# Mutating a minibinder against a flavin reductase family protein

The target is a flavin reductase family protein from a Chloroflexota bacterium.

Target sequence: MPASQSLAVDISMTPEAADPPRALEVFKEAMASLASGVAVVTGVDPESGPCGMTVTSIASYSAKPPSVIVCVDESTRSYRGMTEGDYFAVHLLSEDQPDVARLFATKVDDKFEKCECVAGPHGLQLIAGSLATLICRRSFVTTHGDHAIVIGTVVDGSVEDRQPLVYWRREFSGRR

Starting binder sequence: QSPAERAREIAERNGDDADRVLDEWEELFSEHGGKFDDEVAAVILSYADTVEELGEDDDDFDMEGFEFFVAGARYQLR

Structure prediction before any mutation:
């Protein structure tokens, strides 16, 4: 029997873009136009201990139970702490904290030595001076593409009478 | 050598490698306690467009981290 041609799947795909795709350009412009708060999430890596990263994509997930959602890129150094640790904290930054936002967006190793941080429950490091702090128990993790989706149930926290640090069009702003 | 002179030297010595400029500016930031004075912020801003242009051509460049870094410098000087 001649080979029935095996169903060879041609997995050769046109490179993602010889030119930048229109969707990517629209996505970047649209997301820059979405005003957001600025947050630092902190977690605990089972092997290396406290970790943290600046995000602008933190959102409420549900009130039943009180919960938040954050997406974490596989390539970040906080990935393991955020996806494997039992708890994480969310710090909504105040207008006085642009340096904290910058610090937790860097790749340097000793971030918690460079900010006003305090020991929190469950091995977490907490950022002082924030507008709000949420202590979250991780309740759901899944991966899709190059990101993990992490949902946490809010189990404790505080809110302060402070003005937020805002990010819009790639610039920080506040009420000052 | 002042931190501002170092920030300028970093940009000029590594002027064809946006990743290295950003990495070294981040290390300088860390060495100074996660803060820059206004003079350093001004130096970073004077090179920001050039570094961004180079980084746009580098798929591995941390553009989001760079944008936060620059946003902080602008906010500081407003």
């Amino acid at each position: 029997m001649p080979a029935s041609q095996s169903l060879a799947v041609d997995i050769s795909m046109t490179p993602e873009a010889a030119d930048p795709p229109r969707a990517l350009e629209v996505f970047k412009e649209a997301m820059a136009s979405l005003a957001s708060g600025v947050a630092v999430v902190t977690g605990v890596d089972p092997e290396s201990g406290p970790c943290g990263m600046t995000v602008t994509s933190i959102a409420s997930y549900s009130a039943k139970p009180p919960s938040v959602i954050v997406c974490v890129d596989e390539s970040t150094r906080s990935y393991r702490g955020m996806t494997e640790g039992d708890y994480f904290a969310v710090h909504l930054l105040s207008e006085d904290q642009p340096d904290v936002a910058r610090l937790f967006a860097t790749k340097v190793d000793d971030k918690f030595e460079k900010c006003e941080c305090v020991a929190g429950p469950h091995g977490l490091q907490l950022i002082a001076g924030s507008l709000a702090t949420l202590i979250c128990r991780r309740s759901f993790v899944t991966t899709h593409g190059d990101h993990a989706i992490v949902i946490g149930t809010v189990v404790d926290g505080s809110v302060e009478d402070r003005q937020p640090l805002v990010y819009w069009r790639r610039e920080f702003s506040g009420r000052r | 050598q002042s931190p501002a002179e170092r920030a300028r030297e970093i940009a000029e010595r590594n002027g064809d490698d946006a990743d290295r400029v950003l990495d070294e500016w981040e290390e300088l930031f860390s060495e100074h306690g996660g803060k820059f004075d206004d003079e350093v912020a001004a130096v970073i801003l004077s090179y920001a467009d050039t570094v961004e242009e180079l980084g746009e051509d580098d798929d591995d460049f941390d553009m989001e981290g760079f944008e936060f870094f620059v946003a902080g410098a602008r906010y500081q000087l407003r």

All structures and changes in binding are computational predictions, unconfirmed by measurement.

Round 1. With D23T/A71R installed, the design is predicted to be an inferior binder. In the binder's second helix, Asp23 gives up a salt bridge to target Lys107. In its fourth, Arg71 keeps alanine's packing against target Glu171 and Phe172, adding a salt bridge to Glu171 and a hydrogen bond to the Arg170 backbone. Either mutation could be responsible, and the start remains the running best.

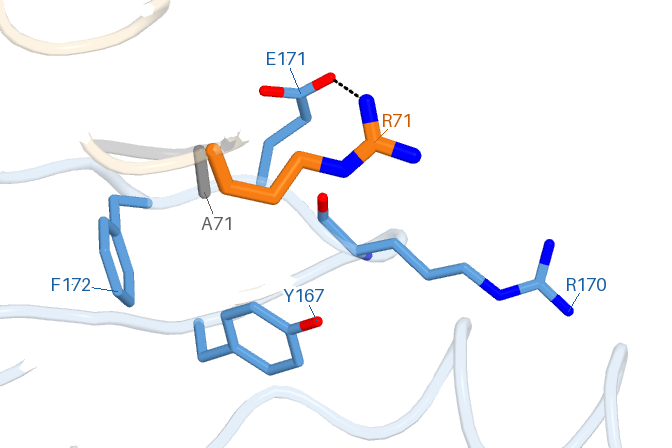
A71R near target Arg170, Glu171 and Phe172, with the old side chain gray, the new one orange and target residues blue. These views use one predicted model apiece and draw its polar contacts as dashes; the text goes by what most predictions agree on, which may be fewer bonds.

Round 2. In the G34A/A73M variant, the modelled interaction is greatly weakened. The binder's loop residue Gly34 only grazes target Asp99 and Lys114, as its fourth-helix Ala73 does Arg102. Both substitutions add bulk, but the variant has no reliable placement on the target, so contacts cannot explain the loss.

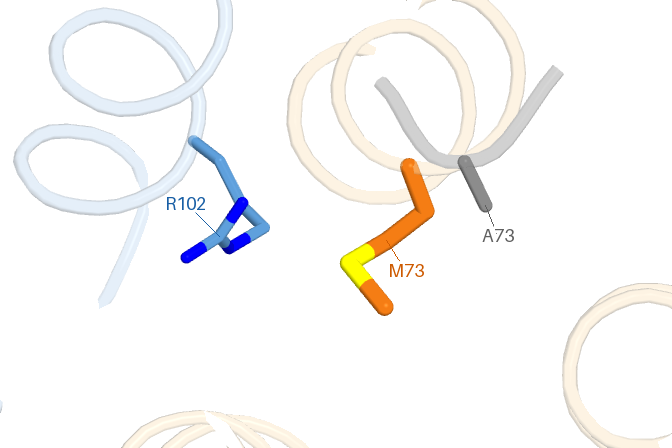
A73M beside target Arg102.

Round 3. Next to the running best, E67D is predicted to bind better, and it is kept. This fourth-helix residue packs against target Arg170 and forms a salt bridge with it both before and after. Aspartate is shorter and less flexible than glutamate, but the unchanged contacts leave the gain unexplained.

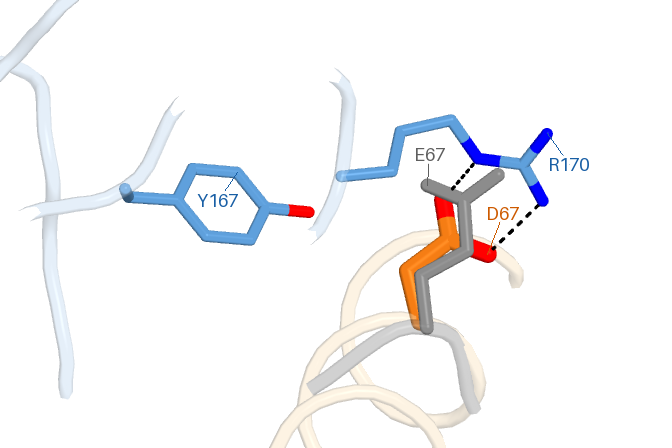
E67D with target Tyr167 and Arg170.

Round 4. Here D67Q/A73T is examined. Computed binding is enhanced, and both mutations carry forward. Neutral Gln67 loses the salt bridge to target Arg170, while the hydroxyl-bearing Thr73 gains a hydrogen bond to target Arg102. Binder Phe29 and Phe69 now pack against target Thr106, although Phe29 leaves Asp99, and binder Glu56 pairs with target Lys28. This round cannot apportion the credit.

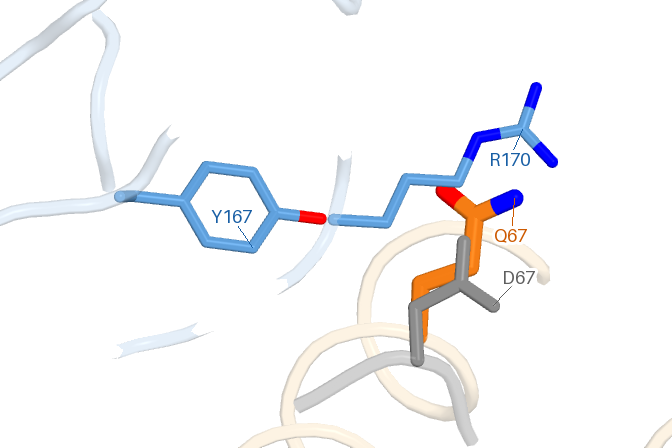
D67Q with target Tyr167 and Arg170.

Round 5. Taken alone, R78V is expected to bind far less tightly than the running best. The binder's terminal Arg78 forms a salt bridge with target Glu171 at this stage, which short, uncharged valine cannot do. That loss may matter, but the variant's position is too uncertain to tell.

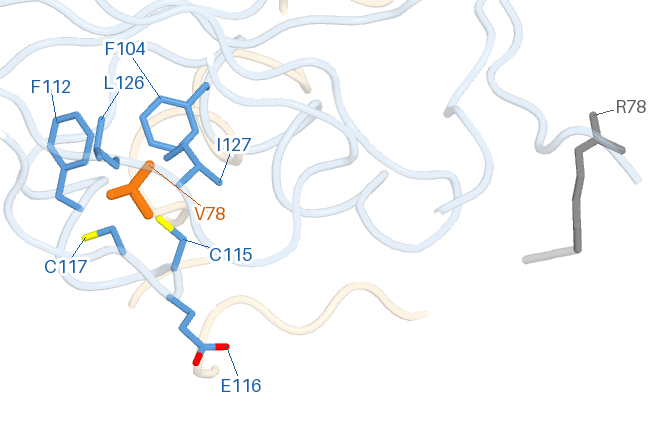
R78V laid onto the earlier design's pose, with target residues including Phe104, Phe112 and Leu126.

Round 6. With F36L/Y75E installed, the design is predicted to be a superior binder and becomes the running best. Binder loop position 36 only brushes target Arg102 with either side chain. In the fourth helix, Glu75 keeps tyrosine's packing on target Pro98 but loses Phe172, Ser173 and a hydrogen bond to the Glu95 backbone. The sparser contacts do not explain the improvement.

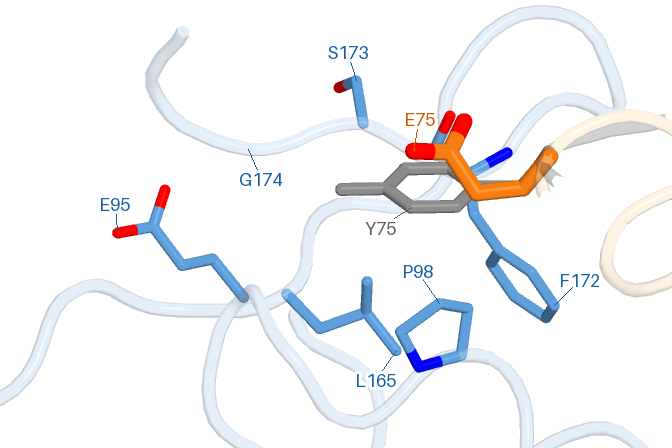
Y75E near target Glu95, Pro98, Phe172 and Ser173.

Round 7. In the E52Q variant, the modelled interaction is preserved, and the running best stands. Glu52, in the binder's third helix, forms a salt bridge with target Arg170, whereas glutamine makes no lasting contact. This charge pair seems dispensable, perhaps because water solvates the separated groups well.

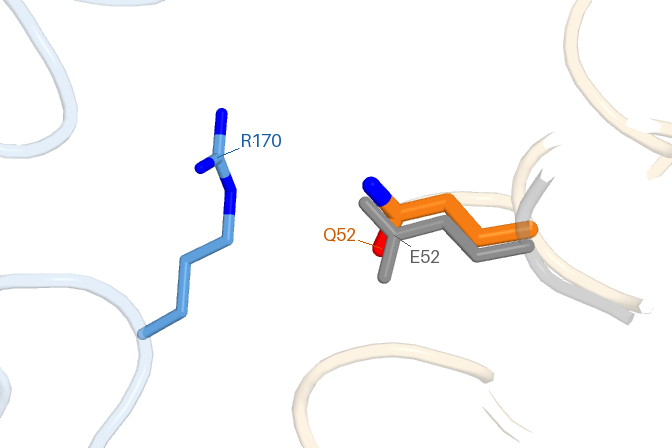
E52Q beside target Arg170.

Round 8. Next to the running best, F29I is predicted to bind worse. From the binder's second helix, Phe29 lies against target Arg102, Leu103 and Thr106. Isoleucine loses these contacts, though binder Leu36 now packs on Arg102. The patch appears to need the ring's reach and flat face as well as its hydrophobicity.

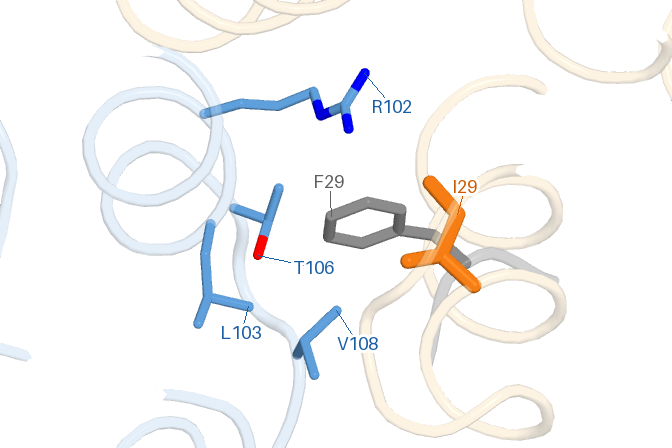
F29I with target Arg102, Leu103, Thr106 and Val108.

Round 9. Here E26A/F69Y is examined. Computed binding is sharply diminished. Binder Glu26, in the second helix, packs on target Thr106 and hydrogen-bonds to the Lys107 backbone, while alanine touches Val108 instead. Fourth-helix Tyr69 keeps its packing on target Arg102 and Thr106 and adds a hydrogen bond to Arg102. Binder Phe29, however, loses its packing, so one or both mutations may disturb that patch.

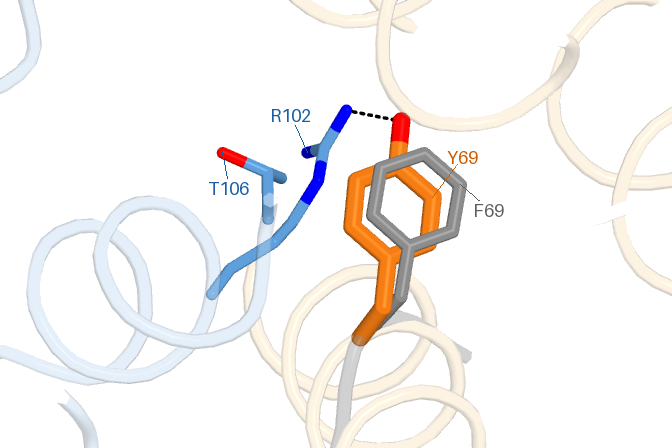
F69Y with target Arg102 and Thr106.

Round 10. The A71L/R74D variant is expected to bind much less tightly than the running best. In the binder's fourth helix, Ala71 rests on target Glu171 and Phe172, and Arg74 on Glu171. Leucine could crowd this strand and aspartate could repel Glu171, but with no dependable model of the complex, both ideas are conjecture.

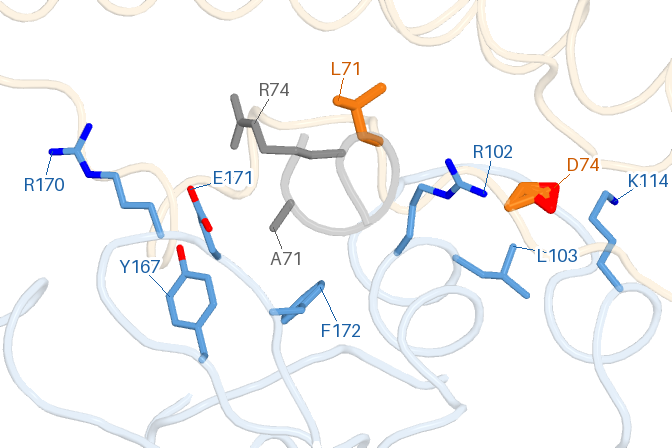
A71L/R74D laid onto the earlier design's pose, with target residues including Arg170, Glu171 and Phe172.

Round 11. With D19I/R74L installed, the design is predicted to be a far inferior binder, and it shifts on the target. Second-helix Asp19 only skims target Lys107, whereas Ile19 packs on target Ser4. Binder Leu74 still touches target Glu171 but lacks arginine's complementary charge. Both variants without Arg74 fare badly, though each carries a second mutation.

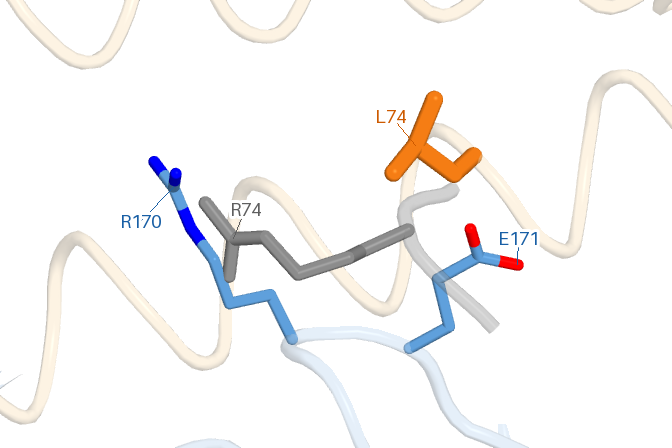
R74L with target Arg170 and Glu171, the old binder laid onto the new pose.

Round 12. In the S30N/Q67D variant, the modelled interaction is essentially preserved, and neither mutation is kept. Second-helix Asn30 retains serine's packing on target Val108 and adds a hydrogen bond to Lys114. Binder Asp67, like Gln67, now only grazes target Tyr167 and Arg170. Unless the effects cancel, both positions tolerate these polar swaps.

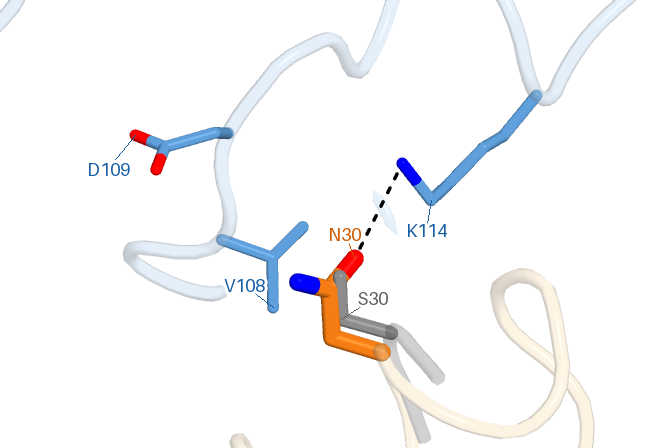
S30N with target Val108, Asp109 and Lys114.

Round 13. Next to the running best, E52D/D62H is predicted to bind far worse. The shorter binder Asp52 loses the salt bridge to target Arg170. In a binder loop, Asp62 just touches target Ala105, while His62 packs against and hydrogen-bonds to target Lys28. Since round 7 loses the same bridge harmlessly, suspicion falls on His62 or on another effect of Asp52.

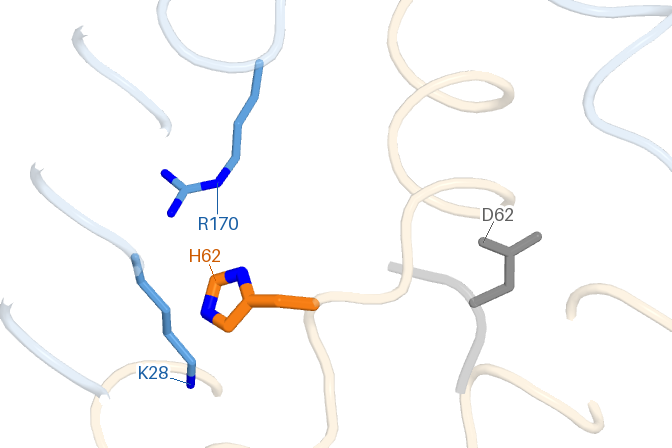
D62H with target Lys28 and Arg170, the old binder laid onto the new pose.

Round 14. Here F68L is examined. Computed binding is about unchanged, and phenylalanine stays. Phe68, in the binder's fourth helix, sits among target Thr54, Thr56, Ala105, Tyr167 and Phe172. Leucine keeps all but Thr56, suggesting that a sizeable nonpolar side chain can serve here without being aromatic.

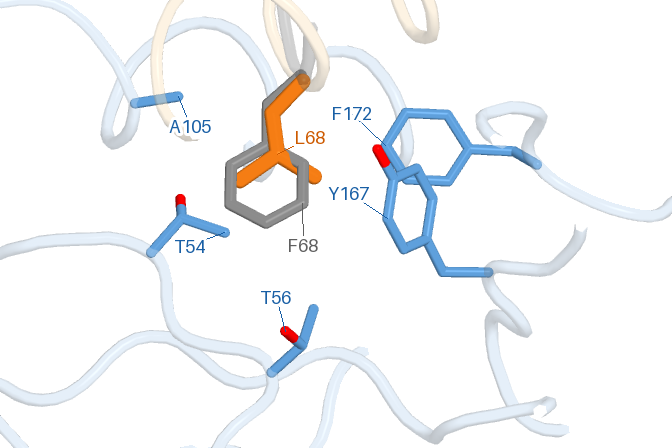
F68L among target Thr54, Thr56, Ala105, Tyr167 and Phe172.

Round 15. The E26A/E75Y variant is expected to bind less tightly than the running best. Binder Ala26 touches target Thr106 but loses the hydrogen bond to the Lys107 backbone, and binder Phe29 slips off Thr106. The restored Tyr75 regains its contacts and also reaches target Arg176, while binder Lys35 pairs with target Asp99. As in round 9, losing Glu26 accompanies poorer Phe29 packing, though Tyr75 could share the blame.

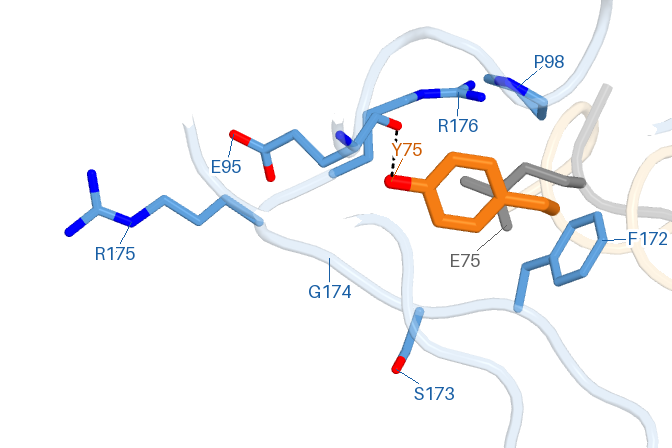
E75Y near target Glu95, Pro98, Phe172 and Arg176.

Round 16. With E64R/Q76A installed, the design is predicted to be a much inferior binder. Both sites are in the fourth helix. Arg64 turns a glancing contact with target Thr56 into a hydrogen bond, while Ala76 loses glutamine's hydrogen bond to target Arg102. The lost bond, the charge reversal or both could be costly.

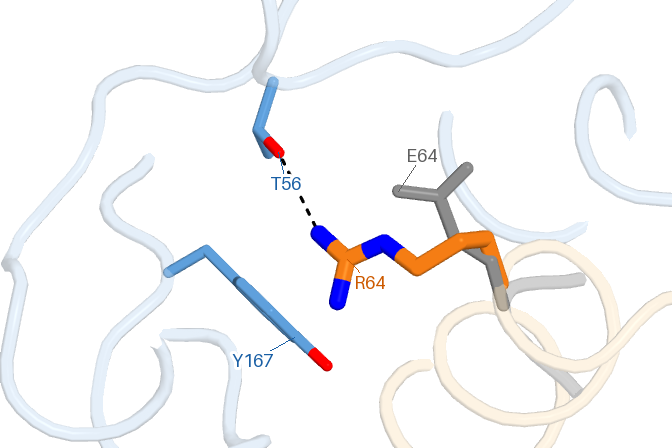
E64R with target Thr56 and Tyr167.

Round 17. In the T73A variant, the modelled interaction is greatly weakened. Without its hydroxyl, binder position 73 loses the hydrogen bond to target Arg102, and a new bond from binder Arg74 to the target's Arg170 backbone does not compensate. This lone reversal shows that Thr73 matters in the model and suggests that it contributes to the gain in round 4.

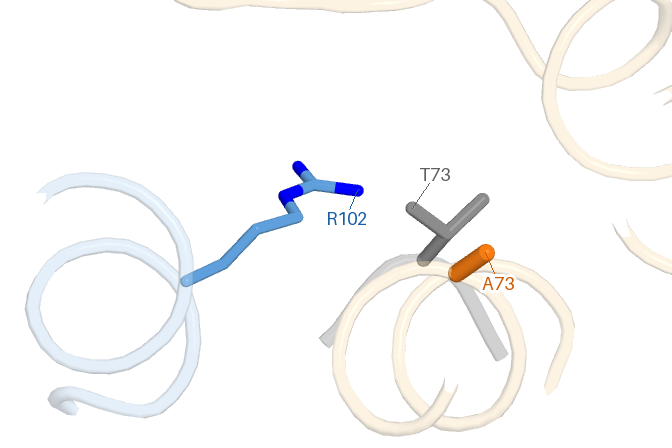
T73A beside target Arg102.

Round 18. Next to the running best, F68N is predicted to bind far worse. Binder Asn68 keeps only target Thr54 and Phe172, losing Thr56, Ala105 and Tyr167, and small gains elsewhere do not offset this. Given that leucine is tolerated, the likely cost is placing a smaller, polar amide in a largely nonpolar site.

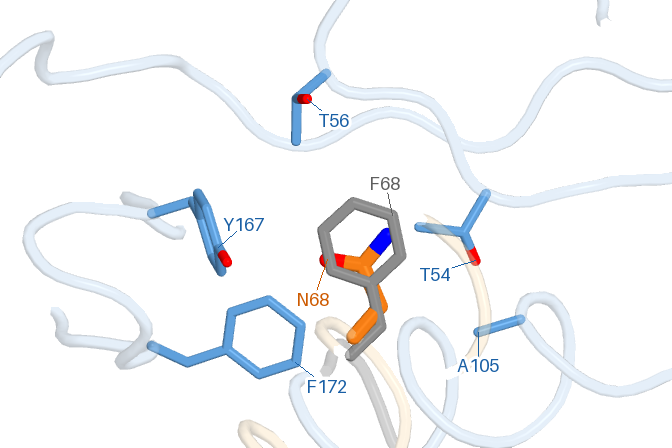
F68N among target Thr54, Thr56, Ala105, Tyr167 and Phe172.

The overall best is the round 6 design, which differs from the start by F36L/E67Q/A73T/Y75E. It is predicted to bind far better than the start, with a confidently modelled interface.

Final binder sequence: QSPAERAREIAERNGDDADRVLDEWEELFSEHGGKLDDEVAAVILSYADTVEELGEDDDDFDMEGFQFFVAGTREQLR

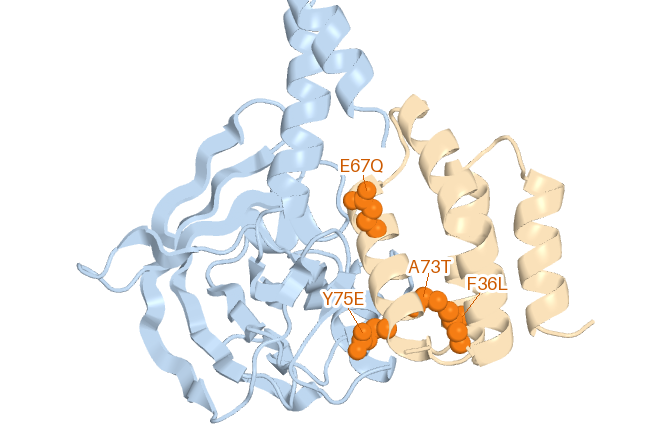
The final complex, with the target pale blue, the binder pale orange and side chains that differ from the start as orange spheres.

The predictions favor a binder that covers two patches with nonpolar side chains. Binder position 68 needs a large hydrophobic residue, phenylalanine or leucine, against target Ala105, Tyr167 and Phe172. Position 29 prefers phenylalanine against target Arg102, Leu103 and Thr106, with binder Phe69 alongside. Target Arg102 also favors a hydrogen-bonding partner, most clearly binder Thr73 and possibly Gln76.

Binder Arg78 is worth keeping near target Glu171 and Phe172. Paired mutations give weaker support for Glu26 by the target's Lys107 backbone, a small Ala71, a positive Arg74, and glutamate over tyrosine at 75. Salt bridges to target Arg170 appear optional. The changes to avoid are a small polar residue at binder position 68, isoleucine at 29, alanine at 73 and valine at 78, along with new edge contacts that come at the expense of the central packing.